Q: The target is a peptidyl-prolyl cis-trans isomerase from Cellvibrionales, with this sequence: MVICQNSAVSFQYTLTDEKGKEIGSSPEDHPLEYIHGLGKIIPGLERALEGKKVGDEVLVTVEPKDAYGEKFDHLINEVPRANFGENEKDLKVGRRFQANTDKGTVTVDIIALTDETVTVDGNHPLAGKTLTFDVKILEVREATKEEIESCSEEEDIKTKH

The binder is a nanobody, which starts as: QVQLVESGGGVVQTGDSLMLSCTVSGHLSNIYFSGWFRQTPRKQREFVAAINWLDGSIIYGNSVKGRFTVSRDNAKNMVYLRMNSLKPEDTAVYFCAVSQHLLGRPNKASNYNYWGQGTQVTVSS

Predicted structure:
Amino acid sequence: MVICQNSAVSFQYTLTDEKGKEIGSSPEDHPLEYIHGLGKIIPGLERALEGKKVGDEVLVTVEPKDAYGEKFDHLINEVPRANFGENEKDLKVGRRFQANTDKGTVTVDIIALTDETVTVDGNHPLAGKTLTFDVKILEVREATKEEIESCSEEEDIKTKH
Amino acid sequence: QVQLVESGGGVVQTGDSLMLSCTVSGHLSNIYFSGWFRQTPRKQREFVAAINWLDGSIIYGNSVKGRFTVSRDNAKNMVYLRMNSLKPEDTAVYFCAVSQHLLGRPNKASNYNYWGQGTQVTVSS
């Protein structure tokens, strides 16, 4: 059986950046599961898995537009340390914070610090990255009608307006 | 390994509020989601709420949207579920869970690889 529309797929993966640094991988004893053709994984990976079967190993490189999007310089800002209040003692480069703004809650990374300011980055952590997936297909079956219906009802949580 | 311990469950009346806490401990690298699920006898676990640790996004199950709030304290490694306007239908064992899948969908229980023991919430009529 090959991966096609409405296939229930289980796979292991390792994700690396352009420099070959591992960004993440599936837990050894917990493969990732999804239903194919419903937009439930990033587009470049979903396209690359079409037509593959159990036991296939797939190496696919995905550009930002087909992964986590481009990086935008206007989402990088310098703000006063005082804005962090009681969290100021926990400031360090690489730390993540949720910030409340007039436009809602956003997540930012700390990318630089001075005695008086914090440089924050509001981009998705993987924005602008070309990503390489090394995938091993473990299981492919036809999804049940119930599985498809349940998955389709979940779809637009992150795409709502 | 990762350990999760829920607390704050109990017996309350319809219309009451309750807050559940989840302590997350152990090796916390590569955790991408935390979530709350609930289960009654003879039913599959129902998605309640989740927070993405990478991009900060929050999602709620349709049956609790507008009544429940999820939040996270990074410094204390705590995850919270504030439950308002409780109904008898909210009676369940509530589980905290985390996922080490970067690519996983946070509202699918099968994508979570560490689970707490659960805490009982009972809402009386």

Where does it sit?

A: Its CDR3 loop lies against a largely hydrophobic patch formed by target Y13, L15, L32 and F133, next to the loop carrying H30. CDR1 reaches target I23, and CDR2 meets target R96, H124 and P125. Numbering is sequential along each chain, with no antibody scheme. Every structure and outcome here is computed, and none is measured.

Q: What does L54F do in CDR2?

A: Binder L54 rests against target H124 and P125, and its backbone hydrogen-bonds to target R96. The candidate ranks worse than the starting design, which remains the reference. The complex cannot be placed reliably, so contacts offer no explanation.

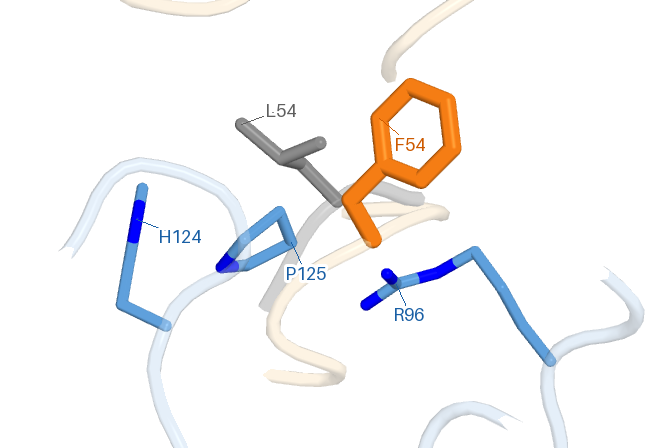
L54F is overlaid on the reference pose, with the old side chain gray, the new one orange and target R96, H124 and P125 blue. Dashes in these pictures mark polar contacts in a single prediction; only those that persist from model to model count as bonds in the text.

Q: And H101Q+L102V in CDR3?

A: Binder H101 hydrogen-bonds to target Y13 and H30 and nestles among S26, P27, P31 and L32. Binder L102 touches target L15 and L126, with a backbone hydrogen bond to Y13. This pair ranks far worse and yields no dependable pose. Lost packing is plausible, but neither mutation can be blamed separately.

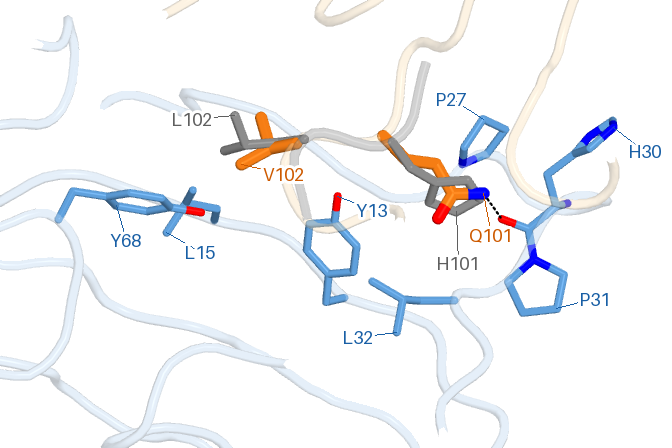
H101Q+L102V is shown with target Y13, L15, P27, H30, P31, L32 and Y68.

Q: What about L54W?

A: Tryptophan replaces the same leucine beside target H124 and P125, and it ranks worse. Its placement is uncertain too, so a poor fit for large rings is only a guess.

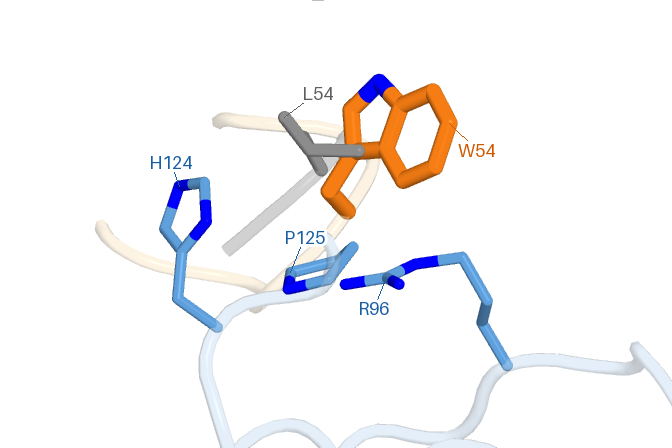
L54W is overlaid on the reference pose beside target R96, H124 and P125.

Q: How does G56S fare?

A: Binder G56, in CDR2, only grazes target Q98 and T107. The candidate ranks far better and becomes the reference. Serine settles against target T107, while binder K108 loses its salt bridge to target E154. The small side chain may fill a gap, and replacing flexible glycine may steady the loop.

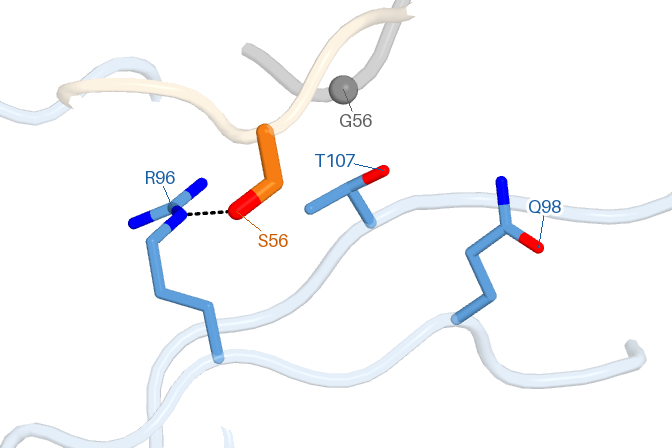
G56S appears with target R96, Q98 and T107.

Q: With S56 in the binder, what does L54F do?

A: Here the leucine contacts target P125 and L126, and its backbone bonds to target R96. The result ranks far worse. Phenylalanine keeps both packing partners but loses that hydrogen bond, and binder H101 loses one to target H30. The ring may nudge the binder out of its fit.

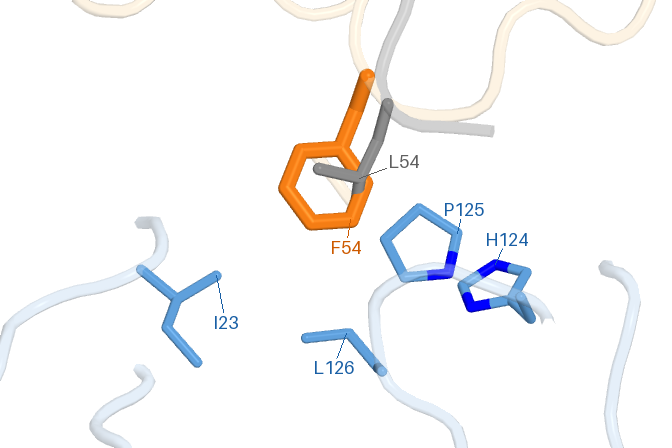
L54F is drawn among target I23, H124, P125 and L126.

Q: What happens with Y32T in CDR1?

A: Binder Y32 hydrogen-bonds to the backbone of target I23. With threonine, the design ranks far worse. The new residue has no lasting contact, probably because its hydroxyl cannot reach as far. Elsewhere, binder L102 gains target I23 and binder Y112 bonds to target H30, while binder Q100 leaves target P27.

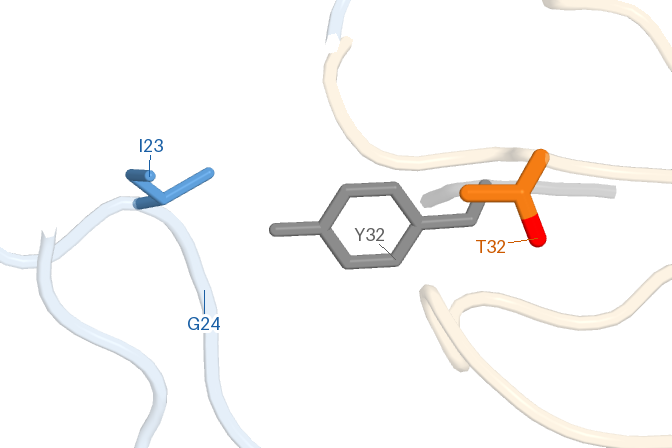
Y32T is shown beside target I23 and G24.

Q: And Y32F?

A: This keeps the ring but removes the hydroxyl from the tyrosine that bonds to target I23. It ranks worse. Phenylalanine merely brushes target I23 and G24. Together, the two mutations suggest that this position needs both reach and a hydrogen-bonding tip.

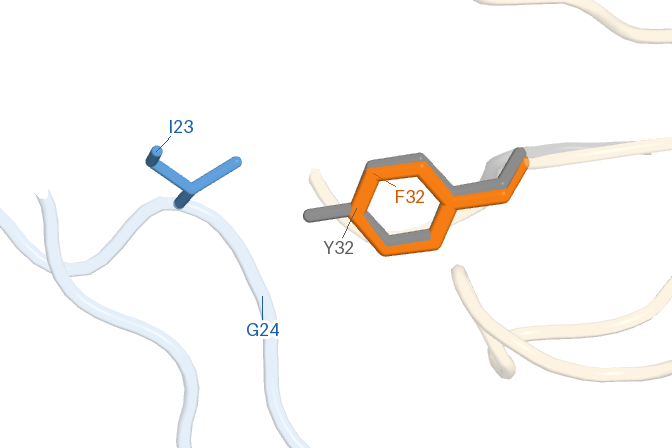
Y32F is shown beside target I23 and G24.

Q: What does N111R do in CDR3?

A: Binder N111 lies against target L32. Changing it gives a candidate that ranks worse. Arginine gives up that contact and only skims target H30, so a long, charged chain seems ill suited to this spot.

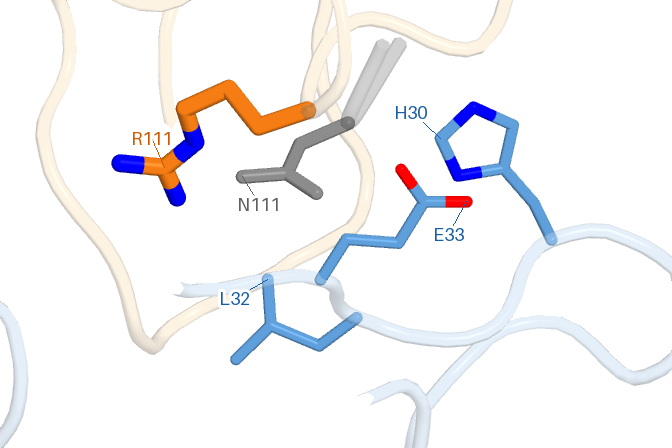
N111R appears with target H30, L32 and E33.

Q: How about R105P?

A: Binder R105, also in CDR3, touches target K40, bringing two positive charges close. Proline ranks better and joins S56 in the reference. It sits against target Y34 and K40, and the pose shifts: binder N62 meets target E153, while binder K108 touches target E33 and binder S110 hydrogen-bonds to it. Relief of charge repulsion is a likely reason, and proline may also stiffen the loop.

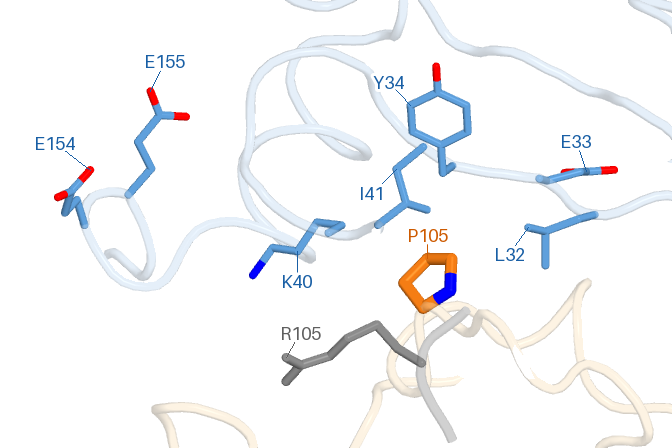
R105P is drawn with target L32, E33, Y34, K40, I41, E154 and E155.

Q: What comes of S110A?

A: Binder S110 hydrogen-bonds to target E33 through its side chain and to target H30 through its backbone. The ranking is essentially unchanged, and serine stays. Alanine retains only the backbone bond, which suggests that the bond to target E33 adds little.

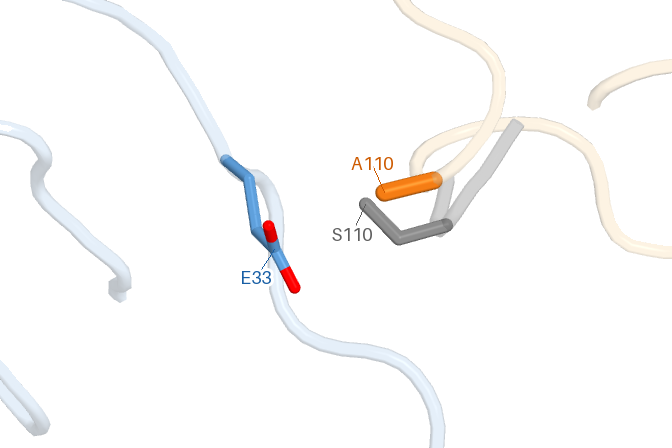
S110A is shown next to target E33.

Q: And W53V+L102I?

A: Binder W53, in CDR2, makes only glancing contact with target R96. Binder L102 touches target L15, Y68 and L126, and its backbone bonds to Y13. The pair ranks better, and both mutations enter the reference. Valine has no stable contact. Isoleucine keeps the backbone bond and presses against target Y13 and L15, while binder N113 loses a hydrogen bond to target H30. Isoleucine may fit the patch more closely, or shedding the bulky tryptophan may help; neither is isolated.

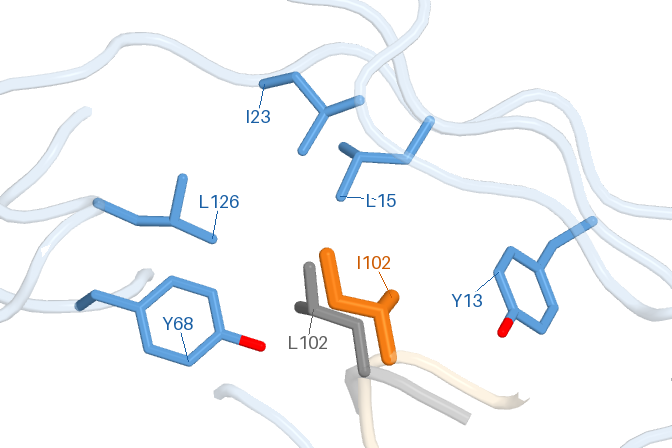
L102I appears among target Y13, L15, I23, Y68 and L126.

Q: What about N30R+F33A in CDR1?

A: Neither of these binder residues touches the target consistently. The candidate ranks about level with the reference and is not carried forward. Arginine forms a salt bridge with target E22, alanine finds no regular partner, and binder N107 gains a hydrogen bond to target E154. The mutations could be neutral or could offset each other.

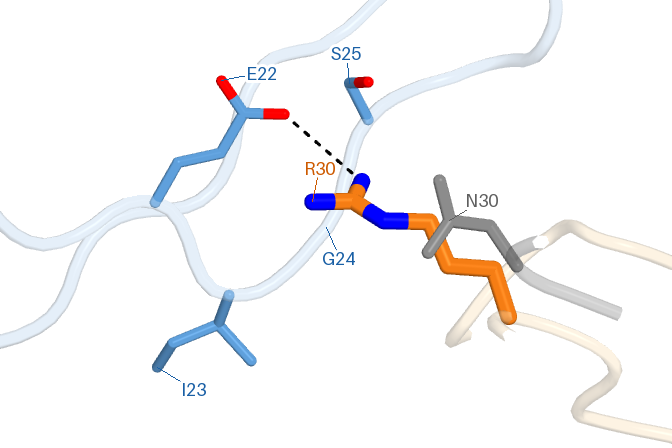
N30R, from the paired candidate, is drawn with target E22, I23, G24 and S25.

Q: And N30R alone?

A: Binder N30 again starts without a persistent contact. The design ranks about the same, so asparagine stays. The salt bridge to target E22 reappears, making it unlikely that F33A masks a benefit. Such a bridge may barely repay the cost of drawing charged groups away from water.

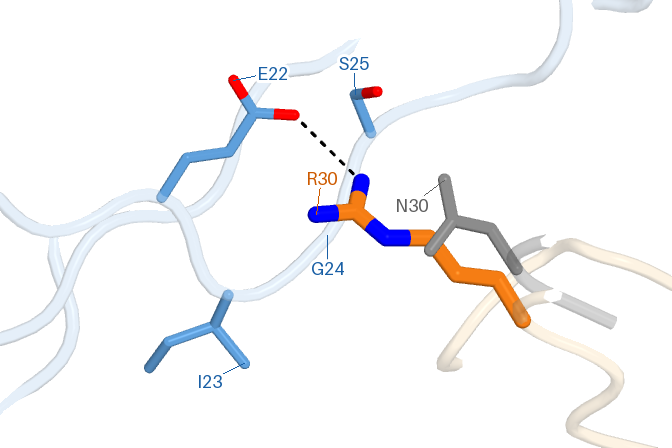
N30R alone is drawn with target E22, I23, G24 and S25.

Q: How does L54D compare?

A: In this reference, binder L54 leans on target H124 and P125. Aspartate ranks worse. It keeps target P125 and makes a backbone hydrogen bond to R96, but loses H124. Binder Y60 and K65 also gain polar links to target E155, as binder N107 does to target E154. These apparently cannot make up for replacing a hydrophobic side chain with a charged one. Given the aromatic results, both leucine's size and its nonpolar character seem to matter.

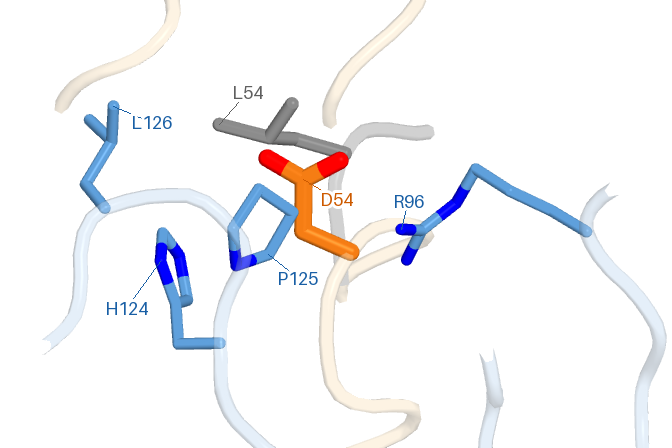
L54D is shown with target R96, H124, P125 and L126.

Q: What does S57W do?

A: Binder S57, in CDR2, lightly touches target D156 and I157. This candidate ranks far worse. Tryptophan lies against target K160 instead. That contact alone does not explain the drop, though the loop may have trouble accommodating such bulk.

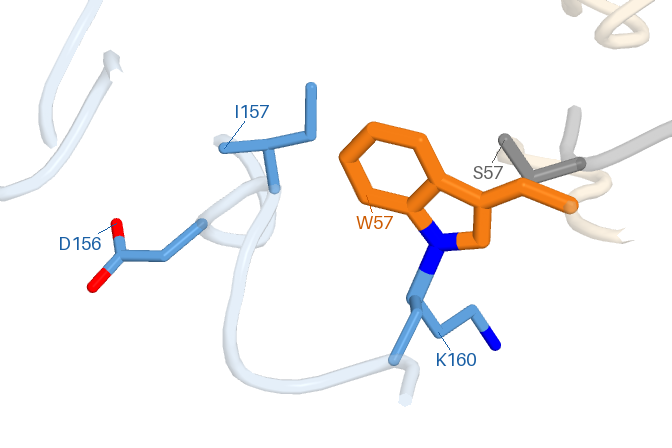
S57W appears beside target D156, I157 and K160.

Q: And H101F+P106M?

A: Binder H101 hydrogen-bonds to target Y13 and H30 and fits against S26, P27, H30, P31 and L32, whereas binder P106 has no sustained contact. The ranking hardly moves, and the reference stands. Phenylalanine loses the hydrogen bonds but preserves the packing and extends it to target Y13; methionine remains unengaged. Binder N113 regains its bond to target H30, and binder N111 loses target L32. A ring that fills this space may matter more than histidine's polar atoms, although the paired mutation leaves that uncertain.

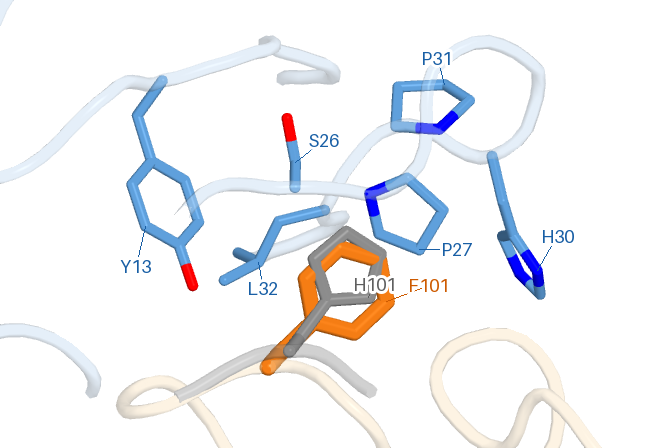
H101F is drawn among target Y13, S26, P27, H30, P31 and L32.

Q: Which design is best overall?

A: The one carrying W53V+G56S+L102I+R105P ranks far better than the start, and its interface is predicted with confidence. Its sequence is: QVQLVESGGGVVQTGDSLMLSCTVSGHLSNIYFSGWFRQTPRKQREFVAAINVLDSSIIYGNSVKGRFTVSRDNAKNMVYLRMNSLKPEDTAVYFCAVSQHILGPPNKASNYNYWGQGTQVTVSS

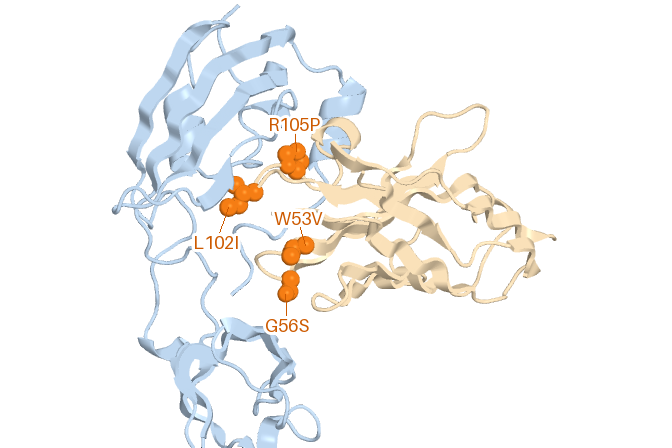
The whole final complex shows the target in pale blue and the binder in pale orange, with side chains that differ from the start as orange spheres.

Q: What does this target want from a binder?

A: The predictions favor a CDR3 that covers the patch around target Y13, L15, L32 and F133. That means a ring at binder position 101 and aliphatic side chains at 102 and 103, though I102 is supported only together with V53, and L103 only by its contacts. Beside target K40, they prefer proline to positively charged arginine at binder position 105.

In the other loops, they favor binder Y32 for reaching the backbone of target I23, leucine at 54 against target P125, and serine over glycine at 56 beside target T107. They disfavor large rings or aspartate at binder position 54, tryptophan at 57, arginine at 111, threonine or phenylalanine at 32, and the pair H101Q+L102V. Polar side-chain links from binder positions 30 and 110 make little predicted difference, so an added bond is not in itself evidence of a better design.